Designing a minibinder against the serine-protein kinase RsbW

Target sequence: MKDRFALEIEGKLENLSLIGDFIGDSMRSFGLDNHKIFEVQLAVDEACTNIIEYGYANEVGMIDIACQRKGDEIVVVIKDRGKPFDPTSVQPPDLNASLEERKAGGLGIYFMKTLMDEVKYEFKEGKNVLTMVVRVSLK

Starting binder sequence: QRRLVKIRRYRSLIYKLFEFVEELADEIDDDDDESSEILREARRLIKRLEKIPDREENYEEIAEIRFPLFEAFQKLKAKLAR

Co-folded model of the target and the binder:
Amino acid sequence: MKDRFALEIEGKLENLSLIGDFIGDSMRSFGLDNHKIFEVQLAVDEACTNIIEYGYANEVGMIDIACQRKGDEIVVVIKDRGKPFDPTSVQPPDLNASLEERKAGGLGIYFMKTLMDEVKYEFKEGKNVLTMVVRVSLK
Amino acid sequence: QRRLVKIRRYRSLIYKLFEFVEELADEIDDDDDESSEILREARRLIKRLEKIPDREENYEEIAEIRFPLFEAFQKLKAKLAR
Repeated sequence: MKDRFALEIEGKLENLSLIGDFIGDSMRSFGLDNHKIFEVQLAVDEACTNIIEYGYANEVGMIDIACQRKGDEIVVVIKDRGKPFDPTSVQPPDLNASLEERKAGGLGIYFMKTLMDEVKYEFKEGKNVLTMVVRVSLK
Repeated sequence: QRRLVKIRRYRSLIYKLFEFVEELADEIDDDDDESSEILREARRLIKRLEKIPDREENYEEIAEIRFPLFEAFQKLKAKLAR
């Protein structure tokens, strides 16, 4: 059984659907059910949107995504060369807050923090490295 | 331009969320008042979404629908896990 998948893709909003398909296929291969797959897709979509809009702003850069199953854990690593942005240092949005306070930037951490069991961030050697972990129940 | 691409992406995500809300509500007993109300509110959100045109000025109004719909999805998931 293949236990690692990787994608290198240009960080464009138009490519978010392809990234979603890649995550869907990878998580399905790891044996996740459709609801859990969608949760991972939401978190990754959020992370990649942040990279595209804040990390690269109006420039185009590459996003590298790797998914690996390690026993009871699935690990998703997302790398980019955009401006440093640590999503773990941002507070989740208050859903009762005004639209201004819930702008895309302020909303860009909700799914990651809500759905992933761990979120880690490093900036090293000119790259943002975001690691998200999902713990799975074995059947 | 960029907002229009995001609007279309958000609609796709919202409709996927709604599909899951409907699936989960269908798996829960019909006499569960809380799950019935959650589904009704989710349907109201979709009807509201369908009235909003694809224009850049509507970006935030469309994007906001994700959150209560995601909350509905999580509530129904939690009820089934019990």

Every structure and binding effect described here is a computed prediction, not an experimental finding.

1. Problem: The starting design is the first parent, the best design so far. In its third helix, R66 grazes the target's F111, and F73 rests against the target's H35 and E39. Are R66F and F73M together predicted to make a better binder? Solution: No, a far worse one, and the parent stays. The mutant cannot be placed on the target with confidence, so there are no contacts to show whether losing the charge or the original ring matters more.

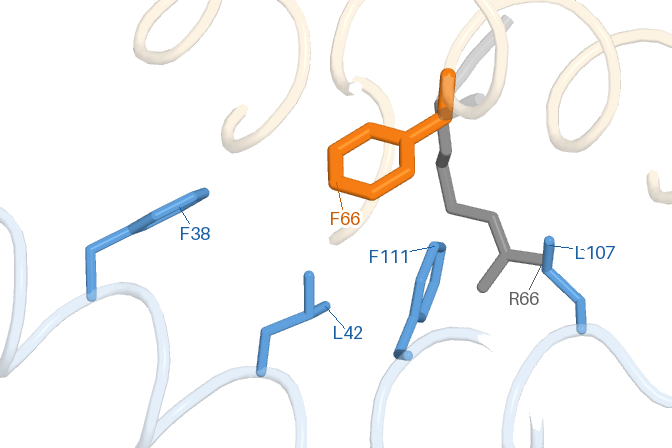
R66F, with the old side chain in gray, the new one in orange and the target's F38, L42, L107 and F111 in blue. These views use one predicted model apiece and draw its polar contacts as dashes; the text follows the consensus of the predictions, so the two can differ.

2. Problem: In the binder's first helix, K6 touches the target's L13 and forms a salt bridge with its E53, while K16 lies against its F38. Is the K6Y, K16L mutant expected to outperform the parent? Solution: No, it underperforms and is dropped. Y6 touches the target's L13, T49 and E53 but cannot form the salt bridge, and L16 still meets F38. Removing positive charge may cost more than the added packing repays, though either mutation could be responsible.

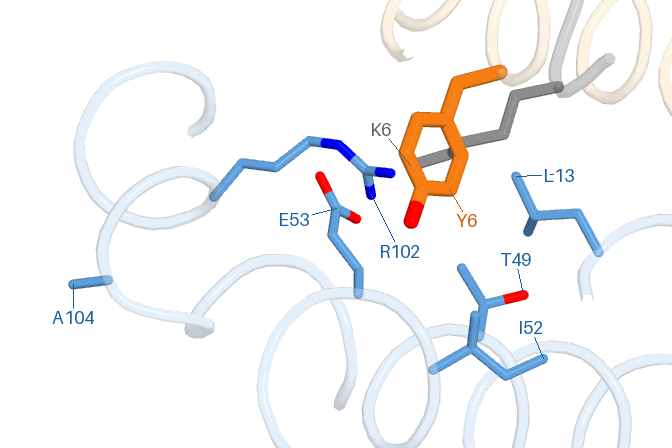
K6Y near the target's L13, T49, I52 and E53.

3. Problem: The binder's F20, in helix 1, contacts the target's N34, H35 and F38, and its K77, in helix 3, pairs with the target's E39. How do F20Y and K77E affect predicted binding? Solution: Very unfavourably, so the parent stays. No reliable pose emerges. K77E would put like charges where a salt bridge was, a plausible cause, but the added hydroxyl at position 20 may also contribute.

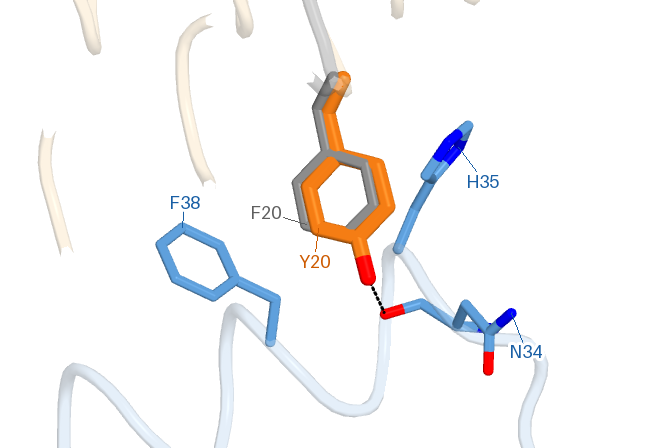
F20Y beside the target's N34, H35 and F38.

4. Problem: The binder's K16 lies against the target's F38. Does K16L alone give better predicted affinity than the parent has? Solution: No, far poorer affinity, and it is discarded. The model finds no convincing placement. Leucine might seem a natural partner for a ring, but lysine may suit this spot by offering both a hydrocarbon stem and a water-friendly tip. This also makes K16L the likelier liability in mutant 2.

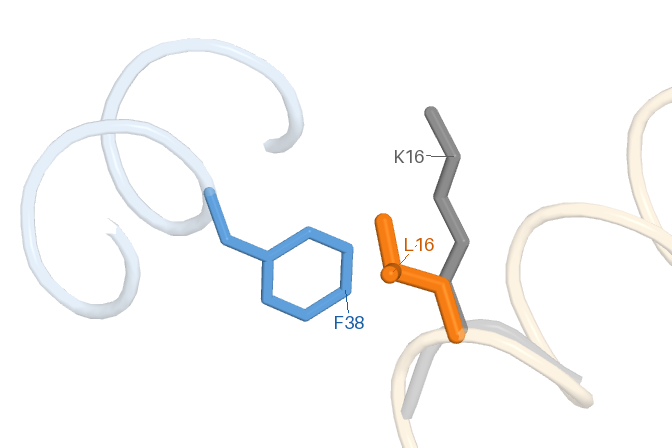
K16L next to the target's F38.

5. Problem: Midway along helix 1, the binder's L13 sits against the target's L42. What happens to predicted affinity with L13M? Solution: It rises, and this mutant becomes the parent. M13 keeps the contact with L42 and also reaches the target's D45. The longer, unbranched side chain probably follows the surface more closely while remaining hydrophobic.

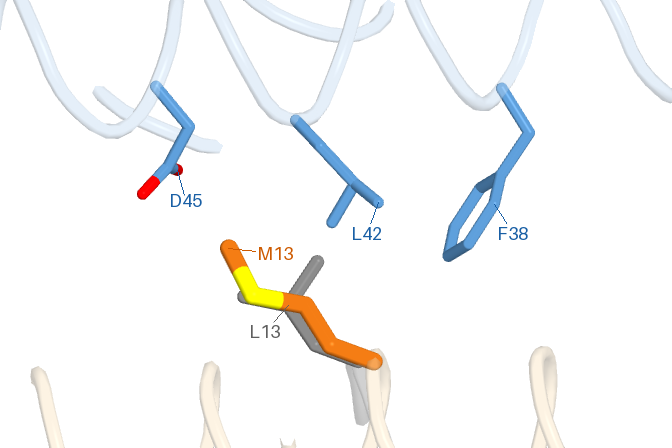
L13M with the target's F38, L42 and D45.

6. Problem: The binder's R9, in helix 1, forms a salt bridge with the target's D45, and both touches the target's L16 and hydrogen-bonds to its backbone. The binder's F20 rests on H35 and F38. Are R9Y and F20M predicted to hurt binding? Solution: Yes, badly, and neither is kept. Y9 touches the target's L16, S17 and D45 and hydrogen-bonds to D45, but the salt bridge and backbone bond are gone. M20 retains the old neighbours, while the binder's K77 ends up near the target's like-charged K36. Poorer electrostatics may contribute, but the mutations cannot be judged separately.

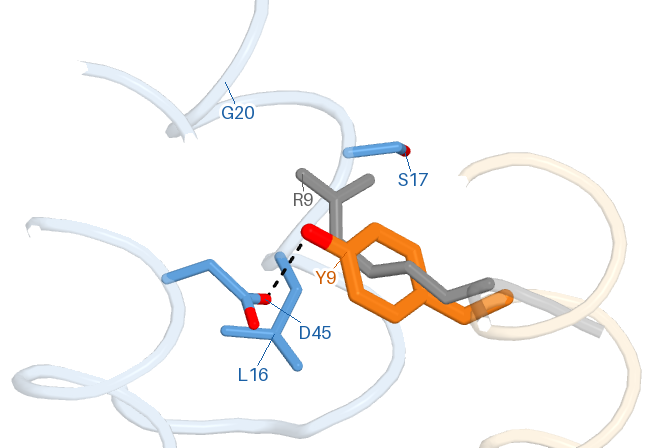
R9Y among the target's L16, S17, G20 and D45.

7. Problem: In this parent, the binder's K6 touches only the target's L13, and its L17, further along helix 1, only the target's F38. Do K6L and L17M make a better binder in the model? Solution: Yes, and both pass into the new parent. L6 meets the target's L13, T49 and E53, and M17 spans its F38, L42 and F111. The binder's R2 now forms a salt bridge with E53, its Q74 hydrogen-bonds to E39, and its K77 touches H35. Fuller hydrophobic coverage is a likely reason, though the credit belongs to the pair.

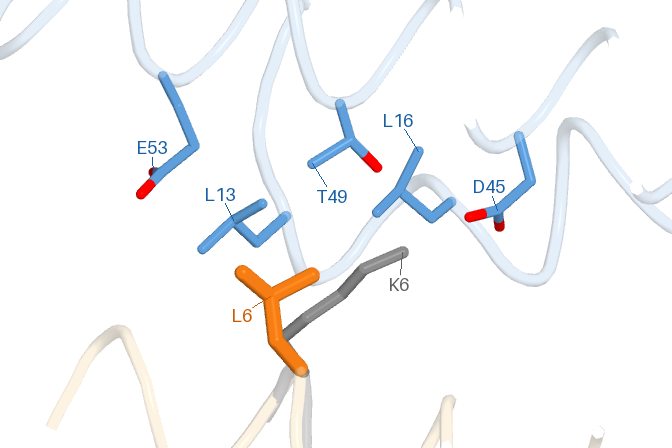
K6L near the target's L13, L16, D45, T49 and E53.

8. Problem: The binder's F20 lies against the target's N34, H35 and F38. Is the F20Q mutant predicted to outperform the parent? Solution: No, they perform about alike, and the parent stays. Q20 still touches H35 and F38 and hydrogen-bonds to H35, as does the binder's E27. Some packing disappears elsewhere, including that of the binder's L6 on the target's T49. Polar bonds seem able to stand in for the ring at this partly polar site.

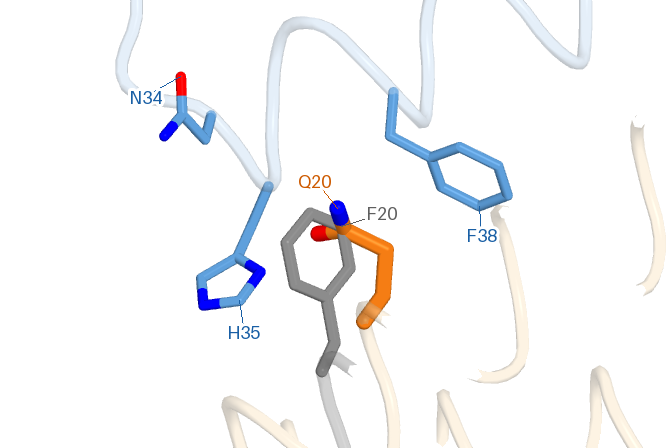
F20Q beside the target's N34, H35 and F38.

9. Problem: The binder's F20 still covers the target's N34, H35 and F38, and its E60, in helix 3, forms a salt bridge with the target's K103. What is the modelled effect of F20Q with E60D? Solution: Essentially neutral, and the parent is retained. Q20 again bonds to H35, while the shorter D60 loses the salt bridge and only brushes the target's A104. Since F20Q alone fares similarly, that bridge appears to contribute little.

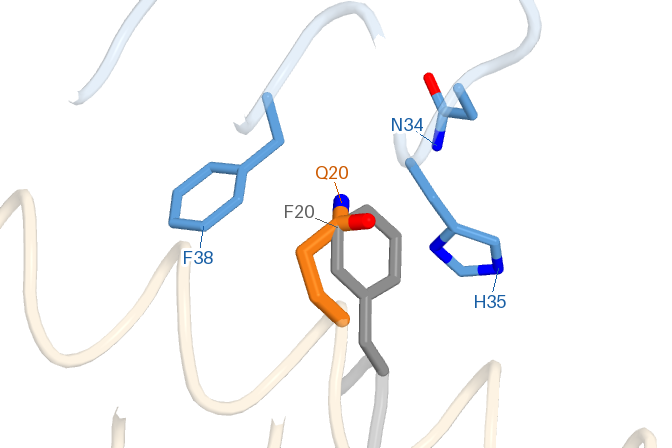
F20Q, in the mutant also carrying E60D, with the target's N34, H35 and F38.

10. Problem: The binder's L24, in helix 1, touches the target's H35, and its F70, in helix 3, nestles among the target's L42, Y110, F111 and L115. Do L24K and F70K give better predicted affinity? Solution: No, far poorer affinity, and both are dropped. The complex has no trustworthy pose. Burying a charge in the hydrophobic site around F70 would be costly, making F70K the natural suspect, although neither mutation is tested alone.

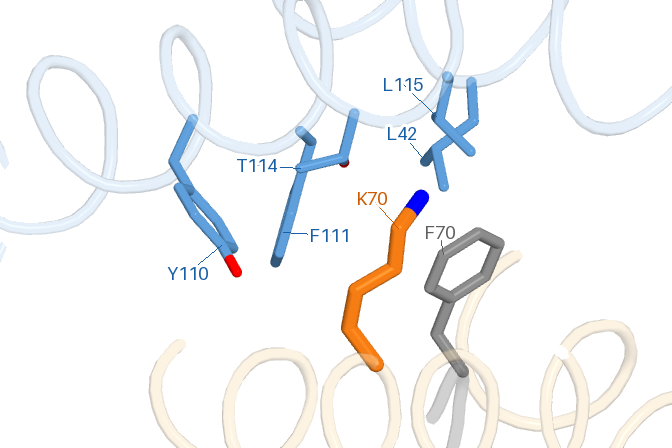
F70K amid the target's L42, Y110, F111, T114 and L115.

11. Problem: The binder's K16 rests on the target's F38, and its Q74, in helix 3, hydrogen-bonds to the target's E39. What happens to computed affinity with K16N and Q74R? Solution: It falls sharply, so the parent stands. N16 still touches F38, whereas R74 gives up the bond to E39 and lies against the target's T114. That lost bond may matter. So may the lost lysine, since every mutant replacing K16 has fared poorly.

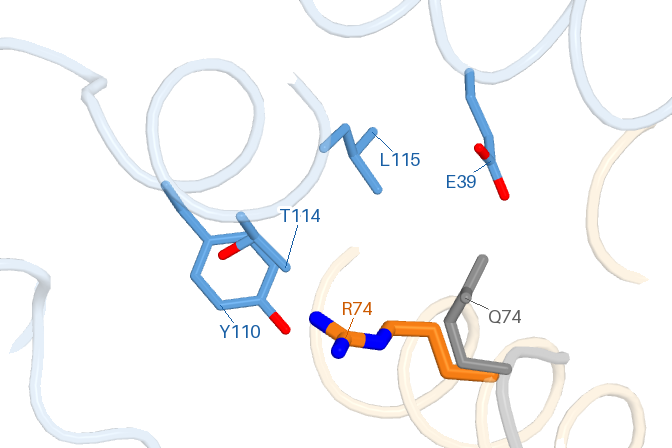
Q74R near the target's E39, Y110, T114 and L115.

12. Problem: The binder's F20 contacts the target's N34, H35 and F38. Is F20Y on its own expected to hurt binding? Solution: Yes, binding suffers, and the mutation is left behind. Y20 keeps H35 and F38 but loses N34, and the binder's Q74 and K77 lose their respective contacts with the target's E39 and H35. Unlike glutamine, tyrosine gains no hydrogen bond here, so its hydroxyl may add bulk without compensation.

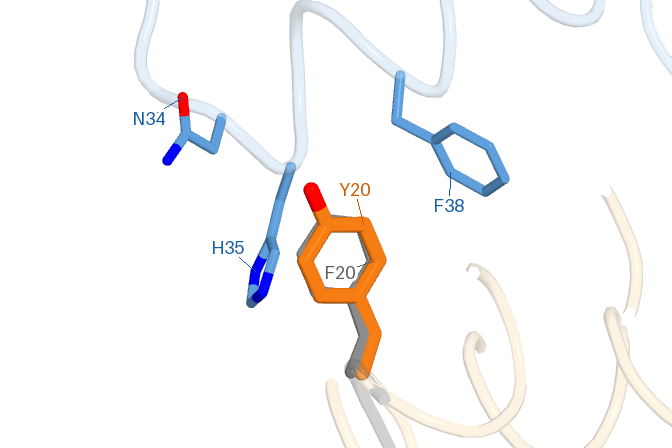
F20Y as a single mutation, with the target's N34, H35 and F38.

13. Problem: The binder's F20 sits by the target's N34, H35 and F38, while its E71, in helix 3, just skims the target's L95 and Y110. Are F20Q and E71W predicted to make a better binder? Solution: No, a much worse one, and the parent stays. Q20 bonds to H35 as before, and W71 settles against Y110. Because F20Q alone is neutral in this parent, E71W is the likely cause. The contacts do not clearly explain why, though a large ring may fit poorly at this edge.

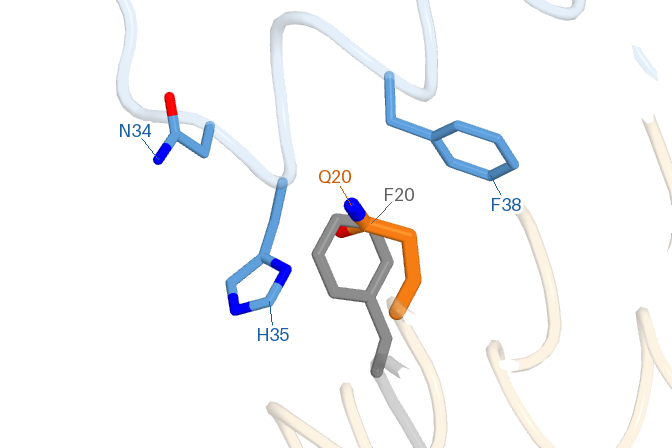
F20Q, in the mutant also carrying E71W, with the target's N34, H35 and F38.

14. Problem: In helix 3, the binder's F67 lies on the target's Y110 and F111, and its E71 makes only glancing contact with L95 and Y110. Is the F67M, E71F mutant expected to outperform the parent? Solution: No, it underperforms and is set aside. M67 meets the target's L107 and Y110, and F71 its L95 and Y110, but the binder's M17 loses L42. An aromatic residue at position 71 again accompanies a setback, although F67M could share the blame.

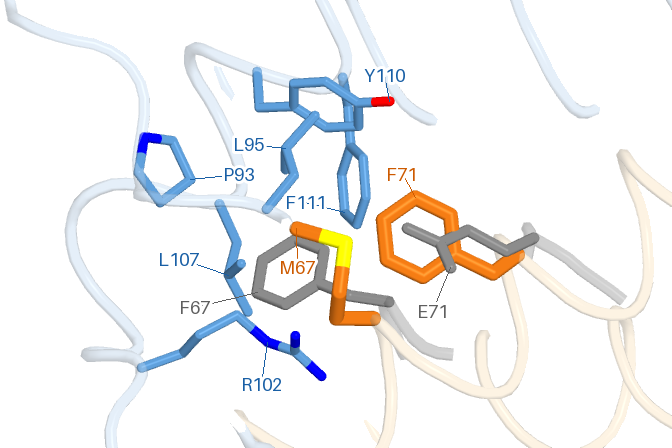
F67M and E71F near the target's L95, L107, Y110 and F111.

15. Problem: The binder's F20 touches the target's N34, H35 and F38, and its F67 the target's Y110 and F111. What is the predicted effect of F20N with F67L? Solution: Favourable: binding improves, and this mutant becomes the parent. N20 hydrogen-bonds to H35 and touches F38, while the binder's E23 and E27 also engage H35. L67 fits against the target's L95, L107 and Y110. Polar partners for the histidine and a compact side chain among the leucines may both help, but neither mutation is isolated.

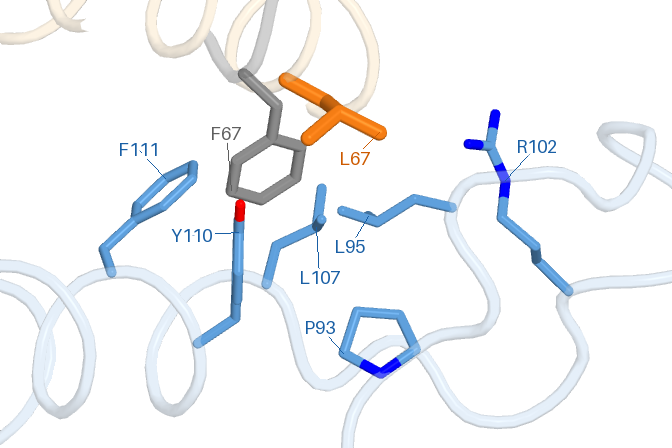
F67L among the target's L95, L107, Y110 and F111.

16. Problem: In helix 1, the binder's R9 touches the target's L16 and pairs with its D45, and the binder's E23 touches H35. Do R9H and E23Q give better modelled affinity than the parent has? Solution: No, about equal affinity, so the parent remains. H9 contacts L16 and D45, replacing the salt bridge with a hydrogen bond, and Q23 only grazes H35. The new bond may compensate for the old, and the contact at position 23 seems dispensable.

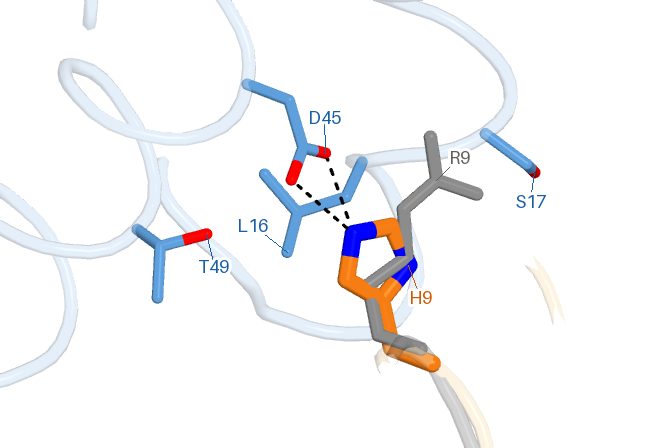
R9H with the target's L16, S17, D45 and T49.

17. Problem: The binder's R9 lies on the target's L16 and forms a salt bridge with its D45. What happens to predicted affinity with R9H alone? Solution: It holds steady, and the parent is unchanged. H9 again touches L16 and hydrogen-bonds to D45, so a salt bridge appears unnecessary here. Tyrosine also bonded to D45 in mutant 6, which suggests that the setback there involved its bulk, the accompanying F20M or the different parent.

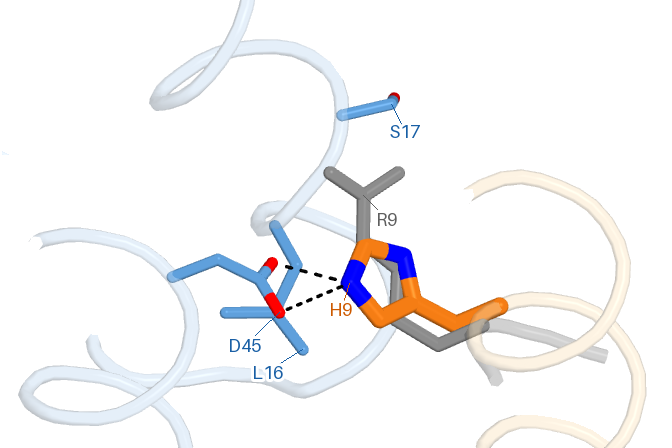
R9H as a single mutation, with the target's L16, S17 and D45.

18. Problem: Near the start of helix 1, the binder's V5 touches the target's L13 and E14. Is V5I predicted to hurt binding? Solution: No, it is essentially neutral, and the parent keeps valine. I5 meets the same residues, so its extra carbon apparently finds little more to cover.

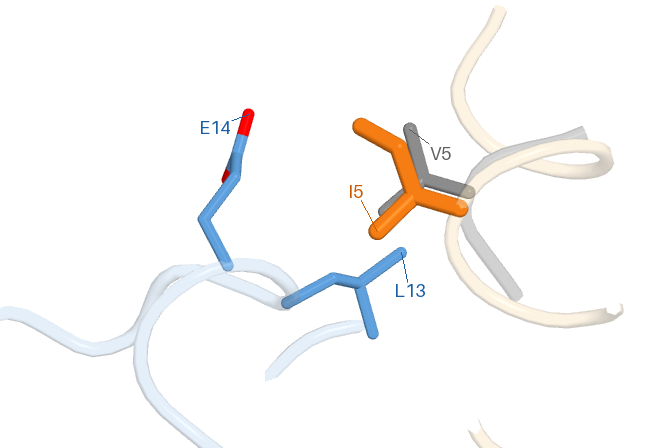
V5I beside the target's L13 and E14.

The best design overall is mutant 15, which carries K6L, L13M, L17M, F20N and F67L. It has a confidently modelled interface and is predicted to bind far better than the starting design.

Final binder sequence: QRRLVLIRRYRSMIYKMFENVEELADEIDDDDDESSEILREARRLIKRLEKIPDREENYEEIAEIRLPLFEAFQKLKAKLAR

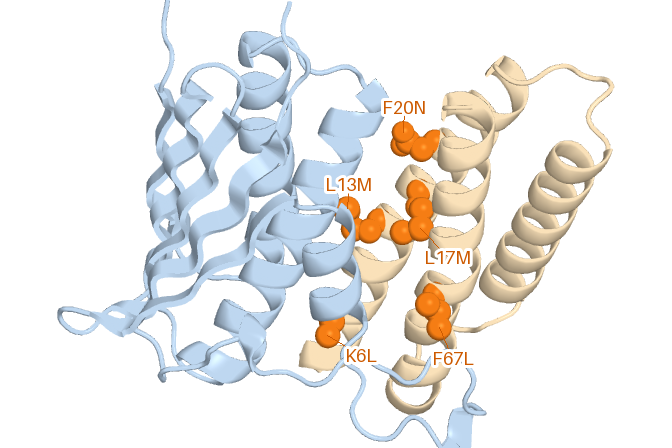
The whole final complex, with the target in pale blue, the binder in pale orange and the side chains that differ from the start as orange spheres.

For RsbW, the predictions favor a hydrophobic centre supplied by binder helices 1 and 3. Flexible methionines at binder positions 13 and 17 cover the target's L42 and F38, while F70 occupies the site formed by its L42, Y110, F111, T114 and L115. Leucine at binder position 67 suits the target's L95, L107 and Y110. Leucine at 6, with valine or isoleucine at 5, covers the target's L13.

Around that centre, the predictions favor polar partners: asparagine at binder position 20 with E27 for the target's H35, arginine or histidine at 9 for its D45, and lysine at 16 alongside its F38. The final model also pairs the binder's R2, R66 and K77 with the target's E53, E46 and E39, respectively.

The clearest changes to avoid are leucine at binder position 16, tyrosine at 20 and, by inference, tryptophan at 71. Evidence from paired mutations also argues, less firmly, against phenylalanine at 71, a charge at 70, an acid at 77, and replacing R66 and F73 together.